A phenylalanine on the first β-strand of the target, a HAD hydrolase-like protein from Clostridiaceae, sits where the two halves of this site meet: a strand with backbone available for pairing, and a neighbouring helix. The binder is a 90-residue minibinder. Every structure and every effect on binding described here comes from computer prediction, and none has been measured.

Target: MIKGVIFDLDGVLVSTDELHYEAWKRLAEELGIDNFTKEDNEKQRGVSRMESLEVVLQKGNKEYSQEEKVVLADRKNSYYVEMLQKLDSSALLNGAVETLKMLREKGYKTAVGSASKNAPLIIEKTGLSPLIDKISCGLDITKSKPDPEVL

Starting binder: DDEEIGRISLELGPDYVIVGTDSDLPEPEDIFADAPEVDEEQFREDLEEMLRLLLAGPNEEFELIDIEDLGDNRFRLIYRIRRRRDDDDQ

In silico complex, binder last:
């Protein structure tokens, strides 16, 4: 018997694509790369954070050590998290709220499963919190408490 | 018209469904320990309503076209999305 539904967050309930693009663009501009476009951003879909960094770096002339690349990827992530503080319900995908409400009215539990440590923040800022019974981000839903100061 | 415009796959576990199959998920008993059970017939209807709300416009239809047995009481459901032609008769 089915008890609940587990949703992936990004691409199912919310879209953070514009924020990811803006964070990468900000990093690119800091590196002197002024021609990073949405077409370049399309090449970053479905790839790792480090591979996404390579899409940015290919547009520039400098080479970076692996250690420098880690710092750059972390810097982009800090910009993205900063932008998440301003996220609101406009990031919700069509039908997300209606679906969660319908399932809860029918007696299902609703959960979000995400590899992203930012899932709790996204859920809070988009207004989904009252519609979600459990959040799993990373390895363990019961210990999932992102520390804002580690951003 | 009735041409296929896309497909959707879902993973059905023993007592849950996963939408967007790339998630790392906790053990099902941890998530849903207190949840009432929904019978399978009612669940099938609710799943189809969920798919309509999330994944299709008002003139699109879902049709279950395949069920794959993944073992361990897990199944993958494949739905076909088609454009409904109900507005060309009116």
């Amino acid at each position: 018997m089915i008890k609940g539904v587990i949703f992936d967050l990004d691409g199912v309930l919310v879209s953070t694509d514009e924020l990811h693009y803006e964070a990468w663009k900000r990093l690119a501009e800091e590196l002197g790369i002024d021609n990073f476009t949405k077409e370049d951003n399309e090449k970053q879909r479905g790839v790792s954070r480090m591979e996404s960094l390579e899409v940015v770096l290919q547009k520039g002339n400098k080479e970076y050590s692996q250690e420098e690349k880690v710092v750059l990827a972390d810097r982009k992530n800090s910009y993205y998290v900063e932008m998440l503080q301003k996220l609101d319900s406009s990031a919700l995908l069509n039908g997300a709220v209606e679906t969660l409400k319908m399932l809860r009215e029918k007696g299902y539990k609703t959960a979000v499963g995400s590899a992203s440590k930012n899932a709790p923040l996204i859920i809070e800022k988009t207004g989904l919190s009252p519609l979600i019974d459990k959040i799993s981000c990373g390895l363990d839903i019961t210990k999932s408490k992102p520390d804002p100061e580690v951003l | 018209d009735d041409e296929e415009i896309g497909r959707i796959s879902l993973e059905l576990g023993p007592d849950y469904v996963i939408v967007g199959t790339d998630s790392d998920l906790p053990e099902p008993e941890d998530i849903f320990a207190d949840a009432p059970e929904v019978d399978e017939e009612q669940f099938r209807e609710d799943l189809e309503e969920m798919l309509r709300l999330l994944l299709a416009g008002p003139n699109e239809e879902f049709e279950l076209i395949d069920i794959e047995d993944l073992g361990d009481n897990r199944f993958r459901l494949i739905y076909r999305i088609r454009r409904r032609r109900d507005d060309d008769d009116q």

At the start, the binder's second strand (Y16 to V19) pairs with the target's strand around I6. A long binder loop wraps over target I2, K3 and K109, and the binder's helix lies against target F7, T99, M102 and Y108. All edits are to the binder, and each variant is compared with the working design, meaning the best one so far.

V19A, L53M and L54F together are predicted to be strongly damaging. V19 and L54 both rest against target F7, while L53 covers the target helix. The variant has no reliable placement on the target, and no single edit can be blamed.

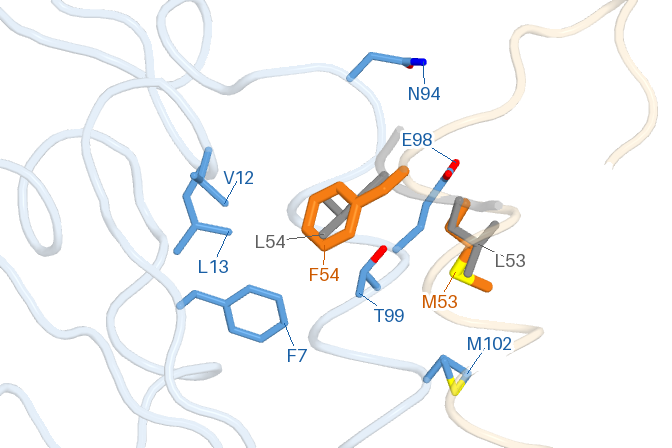
L54F and L53M near target F7, T99 and M102, with old side chains gray, new ones orange and target residues blue. Throughout, dashed lines are the polar contacts of just the one model drawn; only those that persist from model to model count as bonds in the text.

Combining G20K with F32L is predicted to be damaging. K20 reaches target D8, which glycine only grazes, but L32 keeps none of the aromatic ring's steady contacts with target K3, G4, I6, K109 and A111. That loss is the likelier cause, though the edits are not separated.

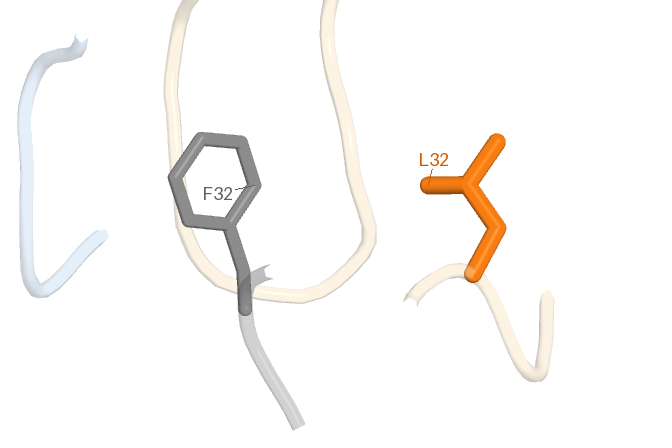
F32L, with the old binder laid onto the new pose and no target residue near enough to draw.

L54H is predicted to be tolerated. Histidine gives up target F7 but keeps T99, adds V12, L13 and A96, and hydrogen-bonds to the V12 backbone. These gains seem to offset the loss, and the starting sequence remains the working design.

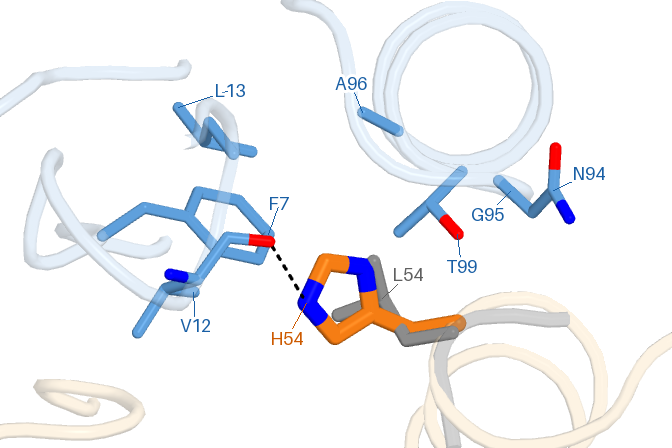
L54H among target F7, V12, L13, A96 and T99.

The pair E37Y and V38M is also predicted to be tolerated. Y37 lies against target M1 and K3, as glutamate does. M38 retains the backbone bond to target I2 and the contact with Y108, and also leans on I2. The extra contacts bring no net gain, so neither edit is kept.

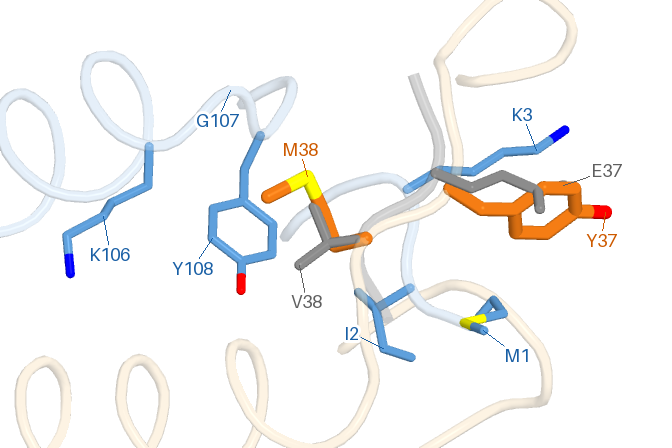
V38M and E37Y beside target M1, I2, K3 and Y108.

For L54A, the predicted effect is severely damaging. Leucine bridges target F7 and T99, and with alanine the complex cannot be modelled with confidence. Since histidine serves here, the likely problem is that a methyl group leaves too much space empty.

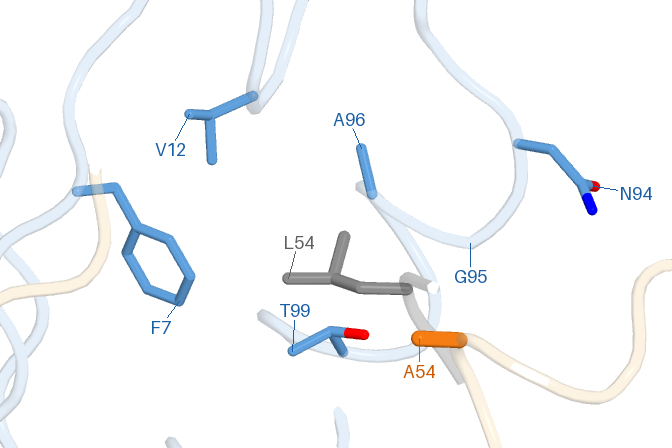
L54A near target F7, V12 and T99.

D24G is predicted to make no real difference. Neither aspartate nor glycine holds a steady target contact from this loop position, and D24 stays.

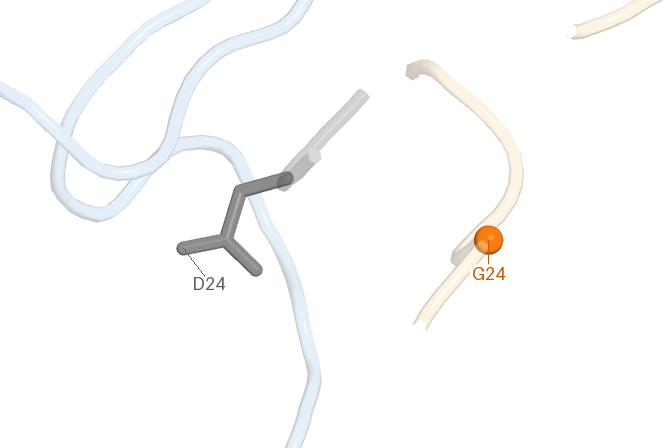
D24G, with the old binder laid onto the new pose and no target residue within drawing range.

L53V comes out as tolerated in the prediction. The shorter valine still meets target E98 and T99 but misses M102. Binder M50 shifts from target T99 to M102 and L103, which may compensate. The working design is unchanged.

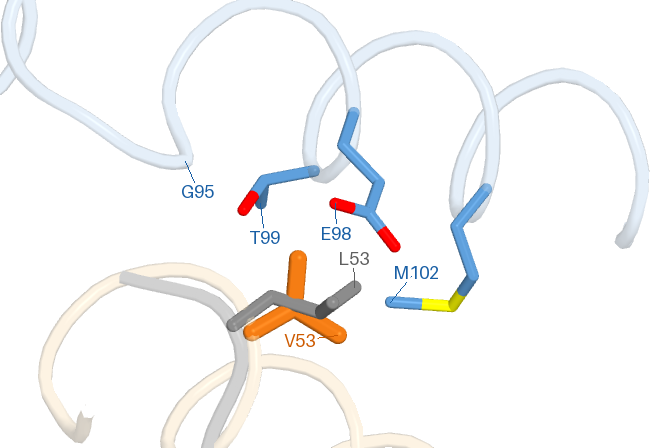
L53V against target E98, T99 and M102.

Making P14F, D15L and Y16W at once is predicted to be damaging. W16 preserves the contact with target I6, and F14 finds no steady partner. L15 loses aspartate's backbone pairing with target K3, while binder F32 lets go of target I6. The start of the paired strand appears to loosen.

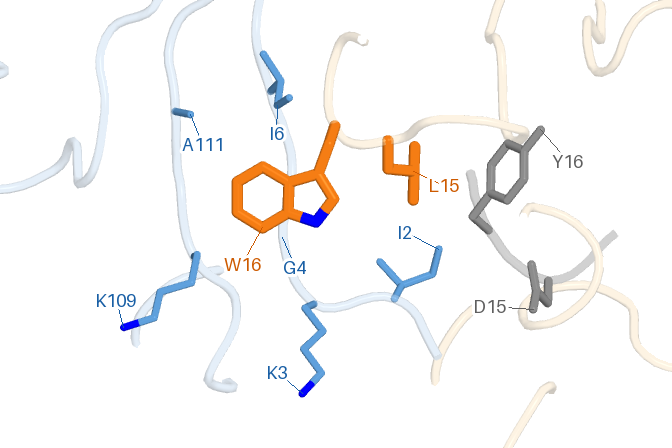
D15L and Y16W near target K3, G4 and I6, with the old binder laid onto the new pose.

A variant with V19N, F32E and L54W is predicted to be heavily damaging. Two hydrophobic contact residues turn polar, and the leucine beside target F7 becomes much bulkier. No dependable pose emerges, and any of the three could be responsible.

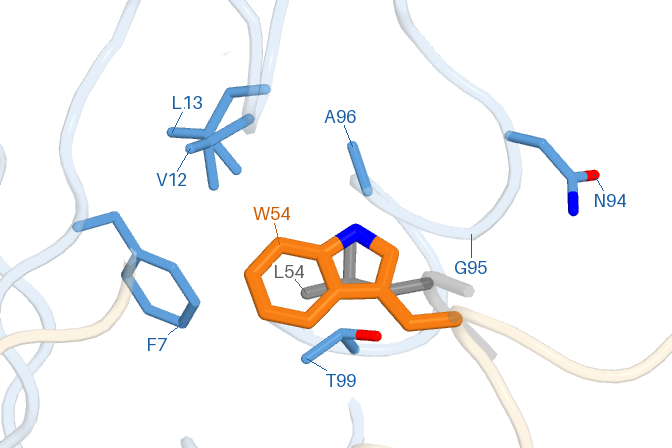
L54W beside target F7, V12, L13 and T99.

I18M, E49V and L53N together are predicted to be advantageous. M18 keeps the contact with target I6, and V49 offers target M102 a nonpolar neighbour in place of an acid. N53 only skims the target helix, while binder A33 gains a backbone bond to target K3. The contacts do not single out a cause. All three edits enter the working design.

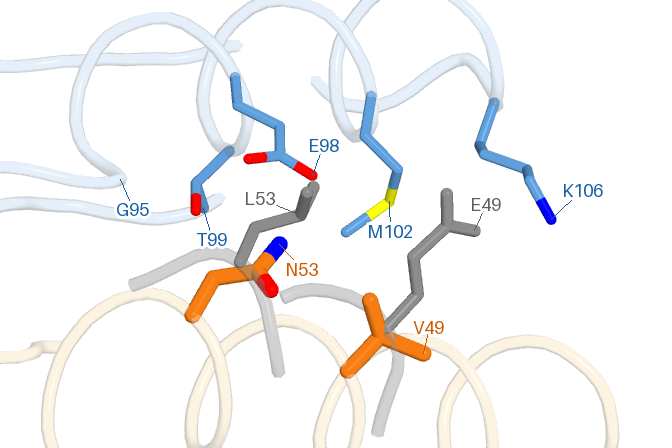
L53N and E49V facing target E98, T99, M102 and K106.

With R7T, V19D and A33N, the prediction is strongly damaging. Binder R7 has no steady target contact, A33 bonds to target K3, and V19 pairs with target I6 and D8. A carboxylate next to target F7 is a plausible culprit, but the variant's pose is too uncertain to tell.

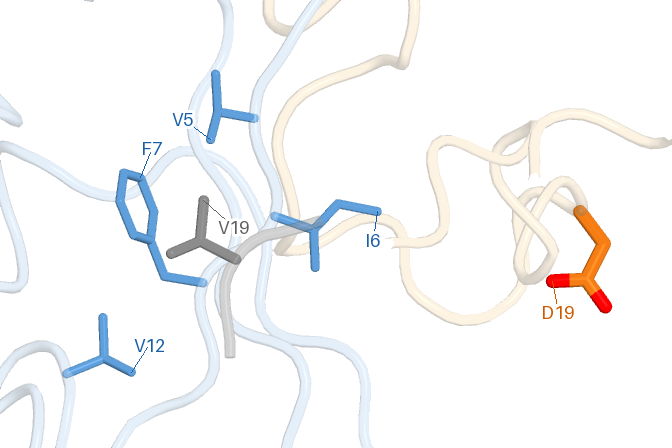
V19D near target V5, I6, F7 and V12, with the variant laid onto the earlier design's pose.

T21Y plus P36Y is predicted to be severely damaging. Y21 loses threonine's hydrogen bond to target D8 and only brushes that loop. Y36 is as marginal a contact as proline, and binder A33 loses its bond to target K3. Removing proline may also loosen the binder's loop.

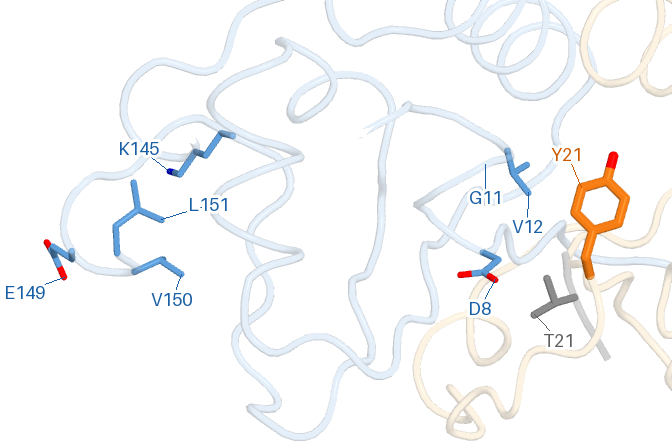
T21Y near target D8, G11 and V12.

Introducing A35L and V38L is predicted to be highly damaging. A35 tucks against target K3 and K109, and V38 pairs with target I2 while touching Y108. The variant gives no trustworthy pose. Because methionine is accepted at 38 alongside Y37, crowding at 35 is the more natural suspect.

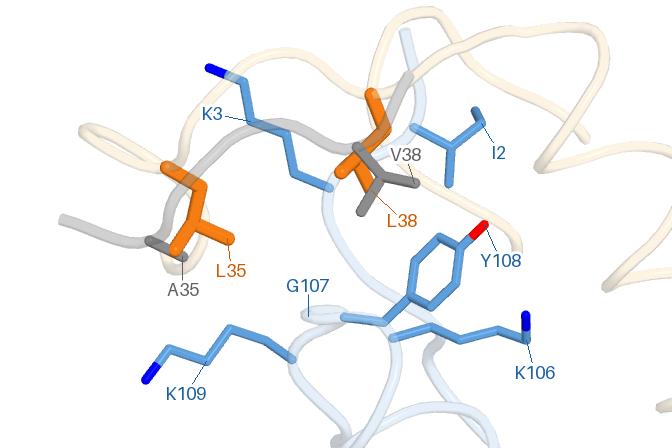
V38L and A35L beside target I2, K3, Y108 and K109.

D46F is predicted to be damaging. Phenylalanine touches more of the target, adding M102 and L103, but gives up aspartate's salt bridge to K106 and hydrogen bond to Y108. Binder M50 also leaves target F7. Broader hydrophobic contact apparently cannot replace those well-matched polar bonds.

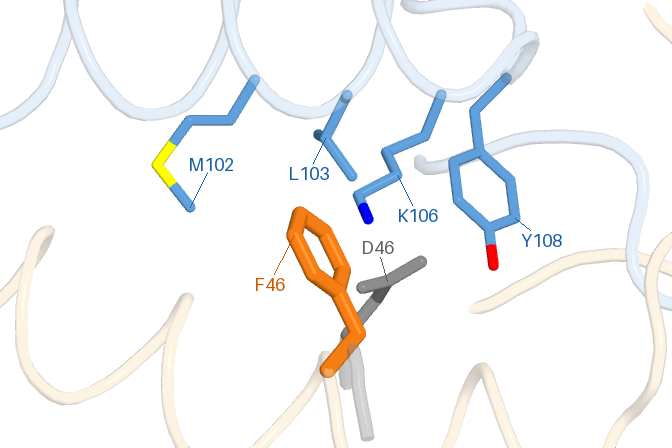
D46F against target M102, L103, K106 and Y108.

E37K with L54D is predicted to be strongly damaging. K37 keeps target M1 but loses K3, perhaps through like-charge repulsion. D54 trades target F7 and T99 for V12 alone, putting a short, charged group in a largely nonpolar spot. Both could contribute.

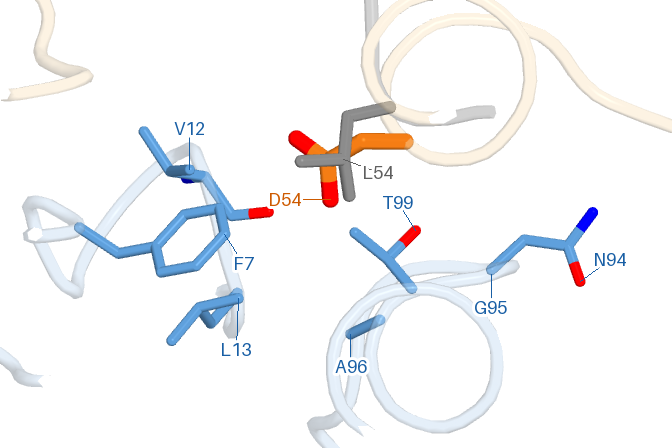
L54D near target F7, V12 and T99.

N53M is predicted to be advantageous. Where asparagine makes only glancing contact, methionine lies across target E98, T99 and M102, probably because it is long, flexible and nonpolar. Binder D15 also gains a salt bridge to target K3. M53 joins the working design.

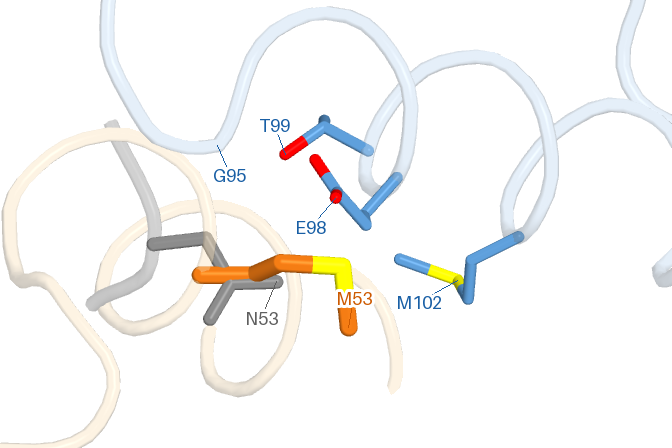
N53M against target E98, T99 and M102.

Pairing E11L with E37Y is predicted to be advantageous. Binder position 11 has no steady target contact either way, and Y37 meets the same target M1 and K3 as glutamate. Elsewhere, binder F32 gains a backbone bond to target K3, and binder T21 and I31 reach target G11 and S136. The benefit may be indirect and cannot be assigned to either edit. Both are kept.

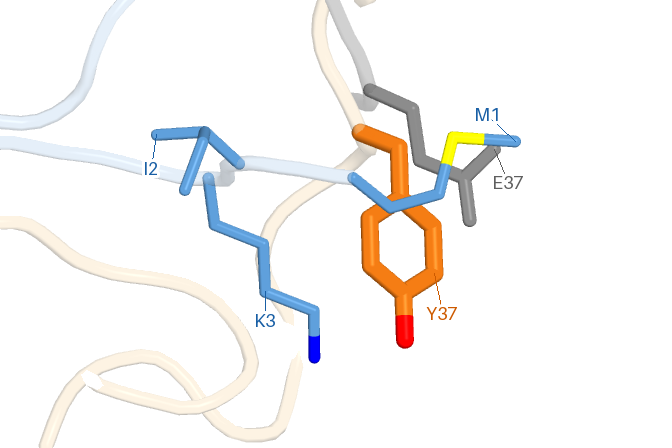
E37Y beside target M1, I2 and K3.

That variant is the best overall. It carries E11L, I18M, E37Y, E49V and L53M, has a confidently modelled interface, and is predicted to be far better than the start.

Final binder: DDEEIGRISLLLGPDYVMVGTDSDLPEPEDIFADAPYVDEEQFREDLEVMLRMLLAGPNEEFELIDIEDLGDNRFRLIYRIRRRRDDDDQ

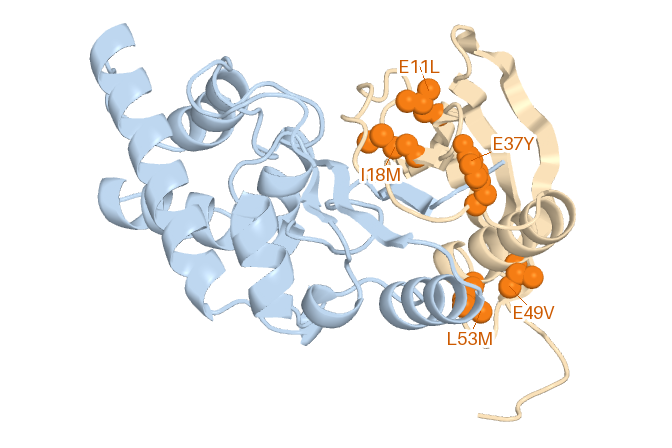
The whole final complex, with the target pale blue, the binder pale orange and side chains that differ from the start as orange spheres.

The predictions favor a binder that pairs its backbone with the target's first strand and preceding loop through positions 15, 17, 19 and 38, with hydrophobic side chains at 16 and 18 over target I6. Around target F7, they favor valine at 19, methionine at 50 and a medium-sized, uncharged residue at 54, either leucine or histidine. In the binder's loop, the preferred pattern is an aromatic ring at 32 and a small residue at 35, with glutamate or tyrosine acceptable at 37. Along the target helix, it is aspartate at 46 for K106 and Y108, and methionine over asparagine at 53.

The clearest things to avoid are alanine at 54 and phenylalanine in place of the aspartate at 46. On weaker evidence, from combined edits, the predictions also disfavor small or polar replacements for V19, losing the ring at 32, charge at 54, and added bulk at 21, 35 or 36.